The target was the GrpB domain of a predicted nucleotidyltransferase (UPF0157 family) from Chitinophaga.

Target sequence: MHTSPHENSWPVWATEPIVVVDHDPSWAAQAMEEIHFLQPLLSPFGNSGIWHIGSTAVQGLCAKPVLDLVAPIASLNSASVITRILSPYHWHYVPYELDQRPWRRFYIKVQQNKRIAHLHLVLPGEARWHEQLRFRDILQDNAYVRQAYAALKSMLAEEYRHDLDAYAAAKSDFIRKTLKDY

Starting minibinder: IIELIKSFLNEDQEILFEEFYDEIMEALAERFGIDEDSEFDDAEELREMFEDAVEVVAKKWRKKFGSDD

This is the structural model for those sequences.
Amino acid sequence: MHTSPHENSWPVWATEPIVVVDHDPSWAAQAMEEIHFLQPLLSPFGNSGIWHIGSTAVQGLCAKPVLDLVAPIASLNSASVITRILSPYHWHYVPYELDQRPWRRFYIKVQQNKRIAHLHLVLPGEARWHEQLRFRDILQDNAYVRQAYAALKSMLAEEYRHDLDAYAAAKSDFIRKTLKDY
Amino acid sequence: IIELIKSFLNEDQEILFEEFYDEIMEALAERFGIDEDSEFDDAEELREMFEDAVEVVAKKWRKKFGSDD
């Protein structure tokens, strides 16, 4: 007997169990390994570096066990070619109609039927990825802020596991305030 | 109507239609009362309905699965 038809019909890259786990120290090494693999593949498209961002990039911070990597490229119009290059390595392009962020192209790596990494392709001048780096650095440098963010995520995961829009909105408010205050 | 839909899809929409077929068809039925057996001859009108249905699926995906990193 199948599980719910909706759950069975969704592609693996579109599914995500919401589980926040204790920080895994190996995430940094996993991210570096992915970055080294991706860099020669993206360099023909003007990529000069790839950065580990998000909660998995902050030592001691609980997170969903999904790496976030950001890579500036010369043009987002290269996404169709990049998609073909990355597809054999289990990177799935998220169609624009789902992602709806014109400032990026978004890919999800699947391994063993789980999301393991995200790749954000952006233009070099895009302010949003610089803010992602800055937020990471604030959390790395400020235990008080890091602990407040961890507590927020745990509380929101408990209270809003049925409304991920509300979860995301509350996280965004904290991030915006942190970037403004620090 | 499936063949007519396929005739106007761009590359992103082809991926979306293949991966989210059931959800898109459900949205078309719910919003416009049409299904894959419906007779339709206006590709532009159907494209607009398809795009509306896709937006319903996109909102569900963002709410249910939270791709907010």

All structures and effects on binding described here were computed, and none was tested experimentally.

## Round 1: E26→I

The models suggested that E26→I left binding about where it was in the starting design, which remained the incumbent. On binder helix 2, the glutamate had no consistent partner, and the isoleucine only grazed target S9. The position was probably too peripheral to bury the added hydrophobic surface.

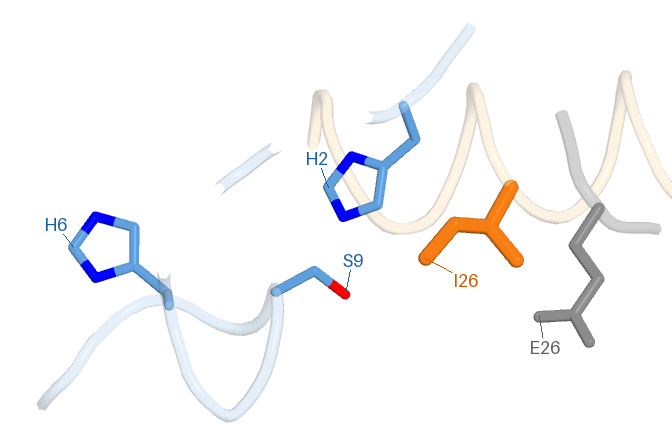
E26→I near target H2, H6 and S9, with the old side chain in gray, the new one in orange and target residues in blue. Only one of the repeated predictions is pictured each time, with dashes for its possible hydrogen bonds; the description keeps to bonds found in a majority of the models.

## Round 2: D22→M/G66→R

D22→M/G66→R was predicted to impair binding, and the pair was dropped. Binder D22, on helix 2, had rested against target S9, while G66, in the loop after helix 3, had brushed target E16 and L164. The variant could not be placed reliably, so its new contacts were unknown. Losing glycine's flexibility might have strained the loop, but neither mutation was tested alone.

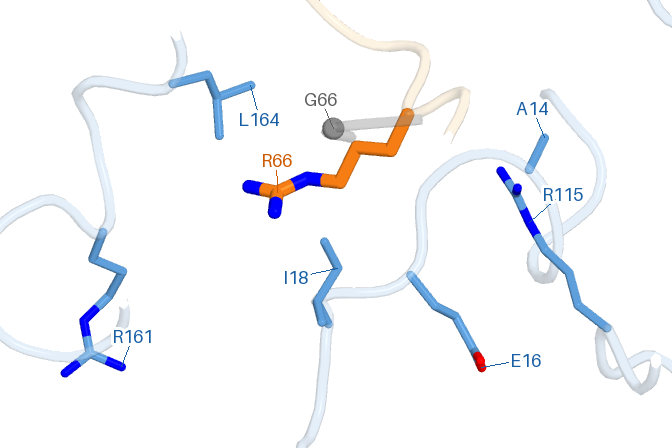
G66→R with target A14, E16, R115 and L164.

## Round 3: E19→F/A58→Q

Next came E19→F/A58→Q. It was predicted to hurt binding badly and was rejected. Binder E19 had lain against target W13, and A58, on helix 3, against target L98. Both replacements added bulk, and glutamine brought a polar group toward a leucine. With no dependable model of the bound variant, crowding was only a possible explanation.

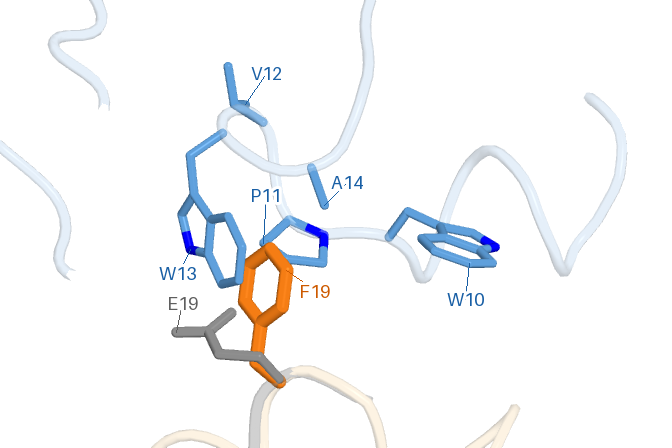
E19→F, with the variant overlaid on the incumbent's pose, near target W10, P11 and W13.

## Round 4: A58→G/K64→I

Modeling indicated that A58→G/K64→I loosened binding relative to the incumbent, which stayed. Glycine removed the methyl group that met target L98, and it also tends to destabilize helices. Binder K64, late in helix 3, had only skimmed target E7 and L164. The variant's position on the target was uncertain, and the loss could not be assigned to either change.

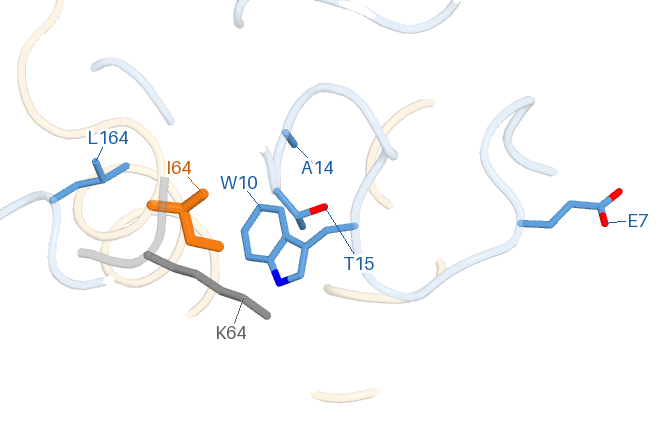
K64→I with target E7, W10, A14, T15 and L164.

## Round 5: I15→M

I15→M was expected to weaken binding and was not kept. The isoleucine, on binder helix 2, had sat against target P95, whereas the methionine variant gave no trustworthy arrangement. Both side chains are hydrophobic, so the result hinted that a compact, branched shape suited the proline ring better than a long, flexible one.

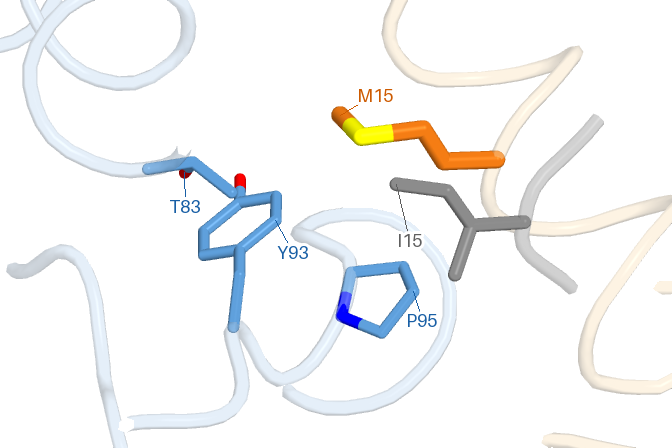
I15→M with target T83, Y93 and P95.

## Round 6: D12→M

This round tested D12→M. It was predicted to hurt binding and was discarded. Binder D12, on helix 2, had lain against target Y93 and P95 and formed hydrogen bonds to Y93 and the backbone of Y96. Methionine removed a like charge near target E97, but it could not replace those bonds, which probably mattered more. The models did not settle where the variant sat.

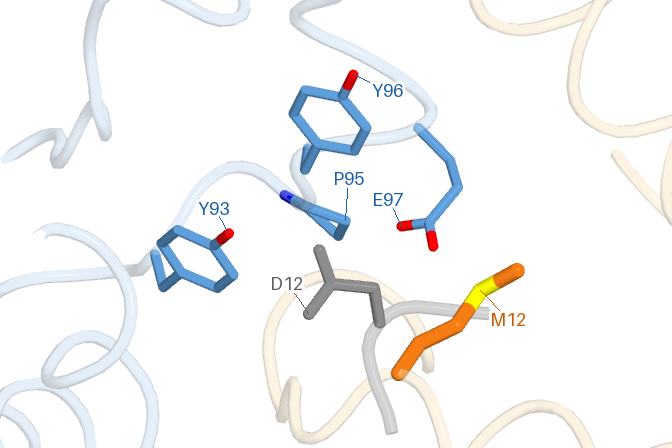
D12→M with target Y93, P95, Y96 and E97.

## Round 7: E11→F/R62→H

The modeled complex suggested that E11→F/R62→H tightened binding, and this variant became the incumbent. On binder helix 2, E11 had just reached target S80, whereas the phenylalanine covered target A79, S80, T83 and Y93. An aromatic ring plausibly suited this patch of small side chains and a tyrosine better than a carboxylate did.

On helix 3, R62 had hydrogen-bonded to target Q100, and the histidine bonded to the backbone of target L98 instead. Binder W61 gained contact with target W13, while E19 lost its firm contact there and F65 left target W10. The phenylalanine offered the more obvious explanation, although the two mutations were not separated.

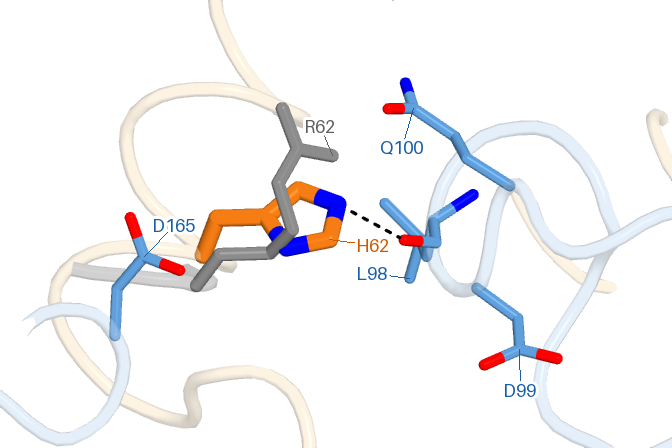
R62→H with target L98, D99, Q100 and D165.

## Round 8: D12→L/F65→W

D12→L/F65→W was predicted to impair binding severely, so the incumbent stood. Leucine, like methionine earlier, could not supply binder D12's hydrogen bonds. F65, at the end of binder helix 3, now lay against target F106, I108 and R115, where tryptophan may have been too large. The variant had no reliable placement to support either explanation.

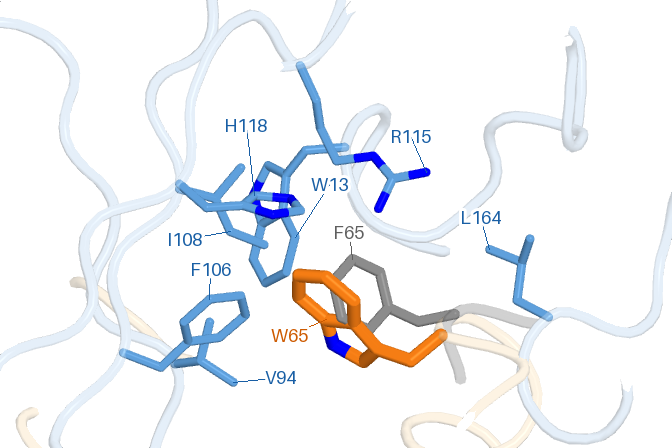
F65→W, with the variant overlaid on the incumbent's pose, among target W13, V94, F106, I108 and R115.

## Round 9: A58→L/D69→M

Next was A58→L/D69→M. It was predicted to hurt binding and was set aside. Leucine turned binder A58's faint contacts with target E97 and L98 into closer ones. At the binder's C-terminus, D69 had grazed target R101, and methionine reached target W103, H120 and Q132.

Binder F65 also gained contacts with target W13, V94 and L98, but V54 lost target E97 and W61 lost target W13 and V94. The new contacts may have come at the expense of the fit along helix 3.

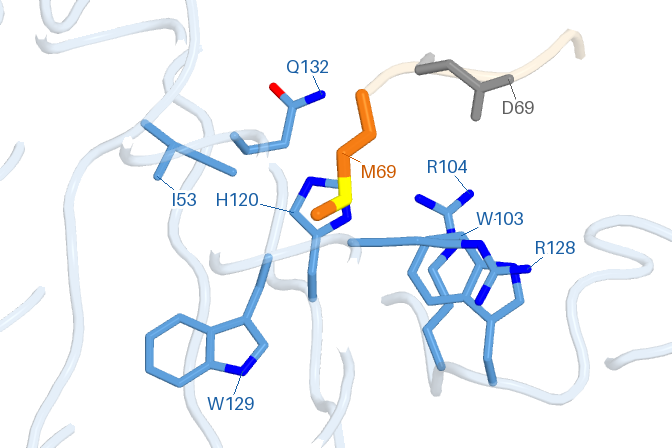
D69→M with target W103, R104, H120 and Q132.

## Round 10: F65→I

The models suggested that F65→I did not appreciably change binding, and the incumbent was retained. The phenylalanine had touched target F106, I108 and R115. Isoleucine kept F106, reached target W13, V94 and L98, and hydrogen-bonded to R115 through its own backbone.

Binder K63 gained a backbone bond with target D165, but W61 lost target W13 and V94, and E23 lost target W10. Gains and losses appeared to cancel.

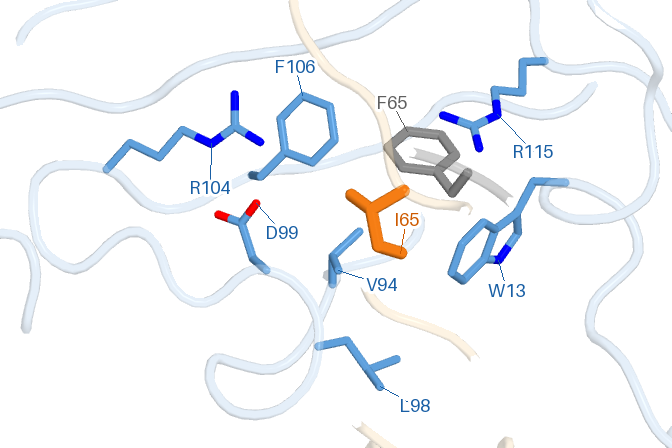
F65→I with target W13, V94, L98, F106 and R115.

## Round 11: Q13→M/E19→L

Q13→M/E19→L was expected to make little difference to binding and was not adopted. On binder helix 2, methionine firmed up Q13's slight contact with target E97. Leucine settled against target P11, where E19 had only brushed P11 and W13. Meanwhile, binder F20 lost P11, and E23 and K60 lost target W10, so the changes seemed mainly to redistribute contacts.

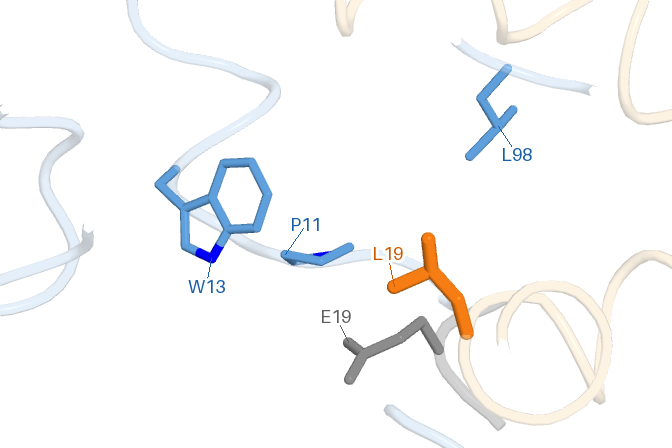
E19→L with target P11, W13 and L98.

## Round 12: L16→V/V57→I

This round tested L16→V/V57→I. Predicted binding was about the same, and the incumbent stayed. Binder L16, on helix 2, had spanned target P95, E97 and L98, while the shorter valine retained only L98. On helix 3, valine and isoleucine at position 57 both met target W10. New hydrogen bonds from binder E23 to target W10 and from binder E55 to target Q100 may have offset the shorter reach.

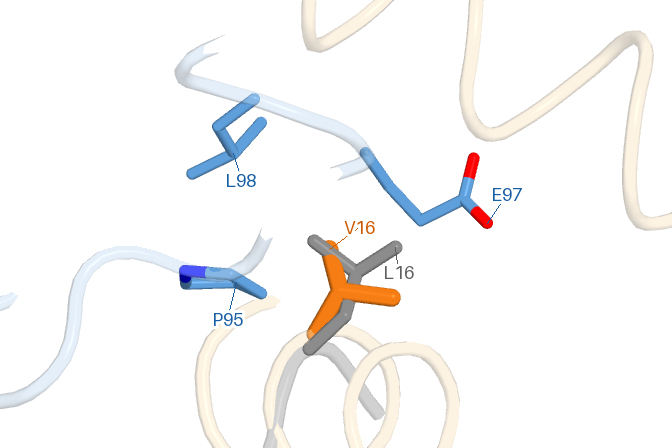
L16→V with target P95, E97 and L98.

## Round 13: H62→R/F65→I

Modeling indicated that H62→R/F65→I tightened binding, making this variant the incumbent. Binder H62 had bonded to the backbone of target L98. The restored arginine bonded to the backbone of target E97 and lay along L98 and Q100. Isoleucine traded the phenylalanine's contacts with target F106, I108 and R115 for W13, V94 and L98, plus a backbone hydrogen bond to R115.

Binder W61 lost those same three hydrophobic partners, while A58, K63 and K64 gained target E97, D163 and A14, respectively. Since F65→I alone had been neutral, arginine appeared to make the difference in this background. Its length and positive charge plausibly suited the acidic stretch around target E97.

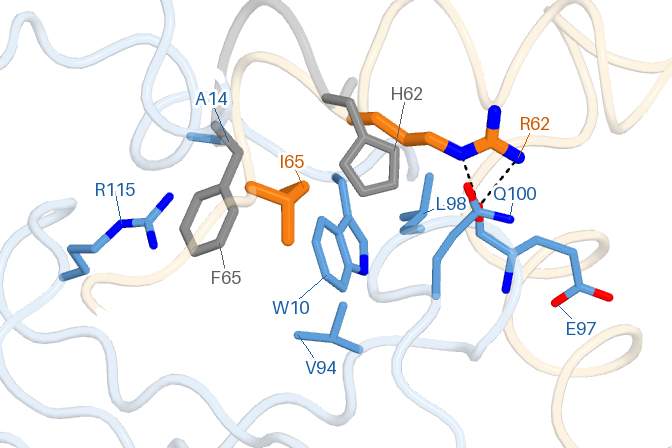
H62→R/F65→I with target W10, V94, E97, L98, Q100 and R115.

## Round 14: K64→Y

K64→Y was predicted to improve binding, and it was carried forward as the incumbent. The binder lysine had touched target A14 and hydrogen-bonded to the backbone of target H162. Tyrosine gave up that bond but lay against target A14, T15 and H162, and the position kept its own backbone bond to target R115.

The broad ring likely filled the space between these two target segments better than lysine. The predicted gain came even though binder I65 lost target W13, G66 lost a backbone bond to target R115, and S67 lost target F106.

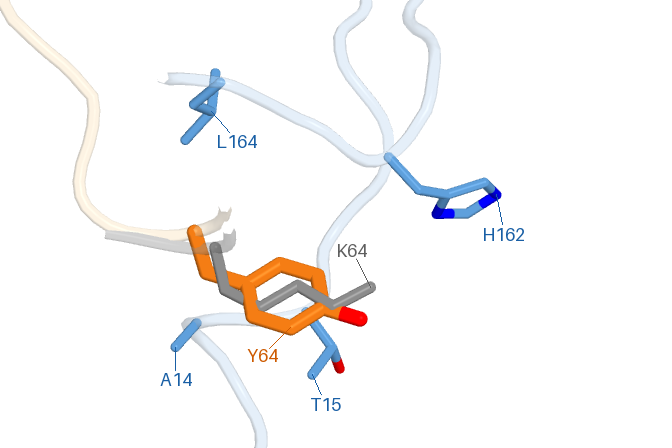
K64→Y with target A14, T15, H162 and L164.

## Round 15: R62→D/I65→V

Next came R62→D/I65→V. It was predicted to hurt binding badly and was rejected. The binder shifted on the target. Aspartate lost the arginine's contacts with target E97, L98 and Q100 and only grazed target L164. Valine met target A14 and R115, whereas isoleucine had engaged target W10, V94, L98 and F106 and made a backbone bond to R115.

A negative charge near an acidic stretch and a smaller hydrophobic anchor could each have contributed. New helix 2 contacts with target W10 and P11 apparently did not compensate.

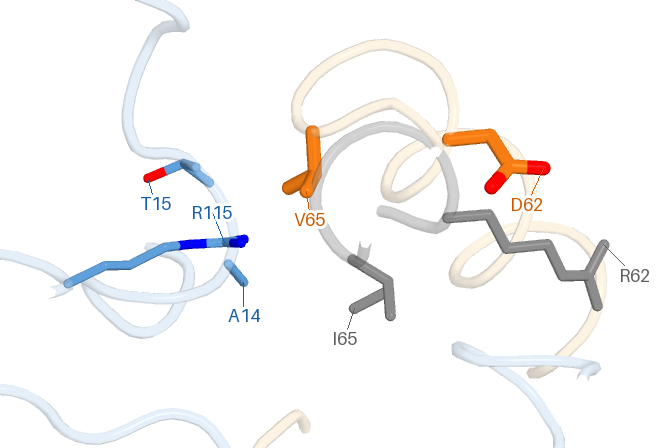
R62→D/I65→V, with the incumbent overlaid on the new pose, near target A14, T15 and R115.

## Round 16: D22→T/I65→H

The modeled complex suggested that D22→T/I65→H greatly loosened binding, and the incumbent was kept. Binder D22 no longer had a consistent partner, and threonine picked up target S9. Histidine hydrogen-bonded to target R115 and the backbone of target A14, but gave up the isoleucine's contacts with target W10, V94, L98 and F106.

The binder shifted again, with A58 losing target E97, W61 losing T15 and R62 losing L98. A polar ring was plausibly a poor match for the hydrophobic site, though the histidine was not tested alone.

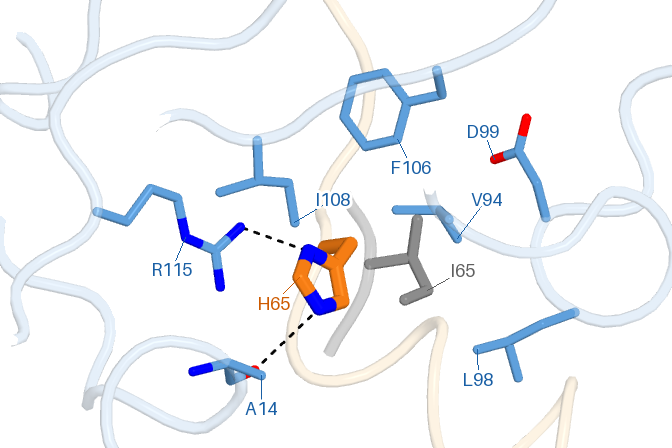
I65→H with target A14, V94, L98, F106 and R115.

## Final design and the target's preferences

The best design was the round 14 variant, predicted to bind far better than the start and modeled with a confident interface. It carried E11→F/K64→Y/F65→I, with position 62 back at its original arginine.

Final sequence: IIELIKSFLNFDQEILFEEFYDEIMEALAERFGIDEDSEFDDAEELREMFEDAVEVVAKKWRKYIGSDD

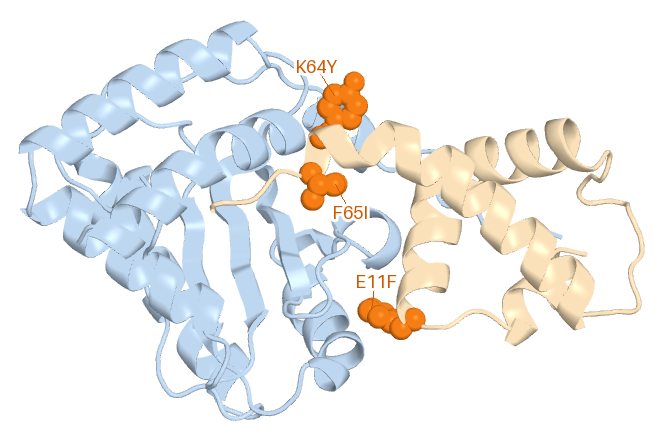
The final complex, with the target in pale blue, the binder in pale orange and side chains that differ from the start as orange spheres.

On binder helix 2, the predictions favored keeping D12 for its hydrogen bonds to target Y93 and Y96, and the branched I15 against target P95. The best design also placed an aromatic F11 over target S80, T83 and Y93, with the hydrophobic L16 and F20 covering target P95, L98 and W10.

On helix 3, they favored a long, positive R62 along target E97, L98 and Q100, and an aromatic Y64 against target A14, T15 and H162. Paired with that arginine, a branched, hydrophobic I65 suited the site formed by target W10, V94, L98 and F106. Binder W61 covered target P11, A14 and T15, and the backbone from K63 to G66 hydrogen-bonded to target R115, L164 and D165.

The predictions argued against methionine at binder positions 12 and 15. With less certainty, because these mutations came in pairs, they also disfavored leucine at 12, replacing A58, an acid at 62, and tryptophan, valine or histidine at 65. Extra hydrophobic surface at 13, 19 and 26 brought no predicted gain.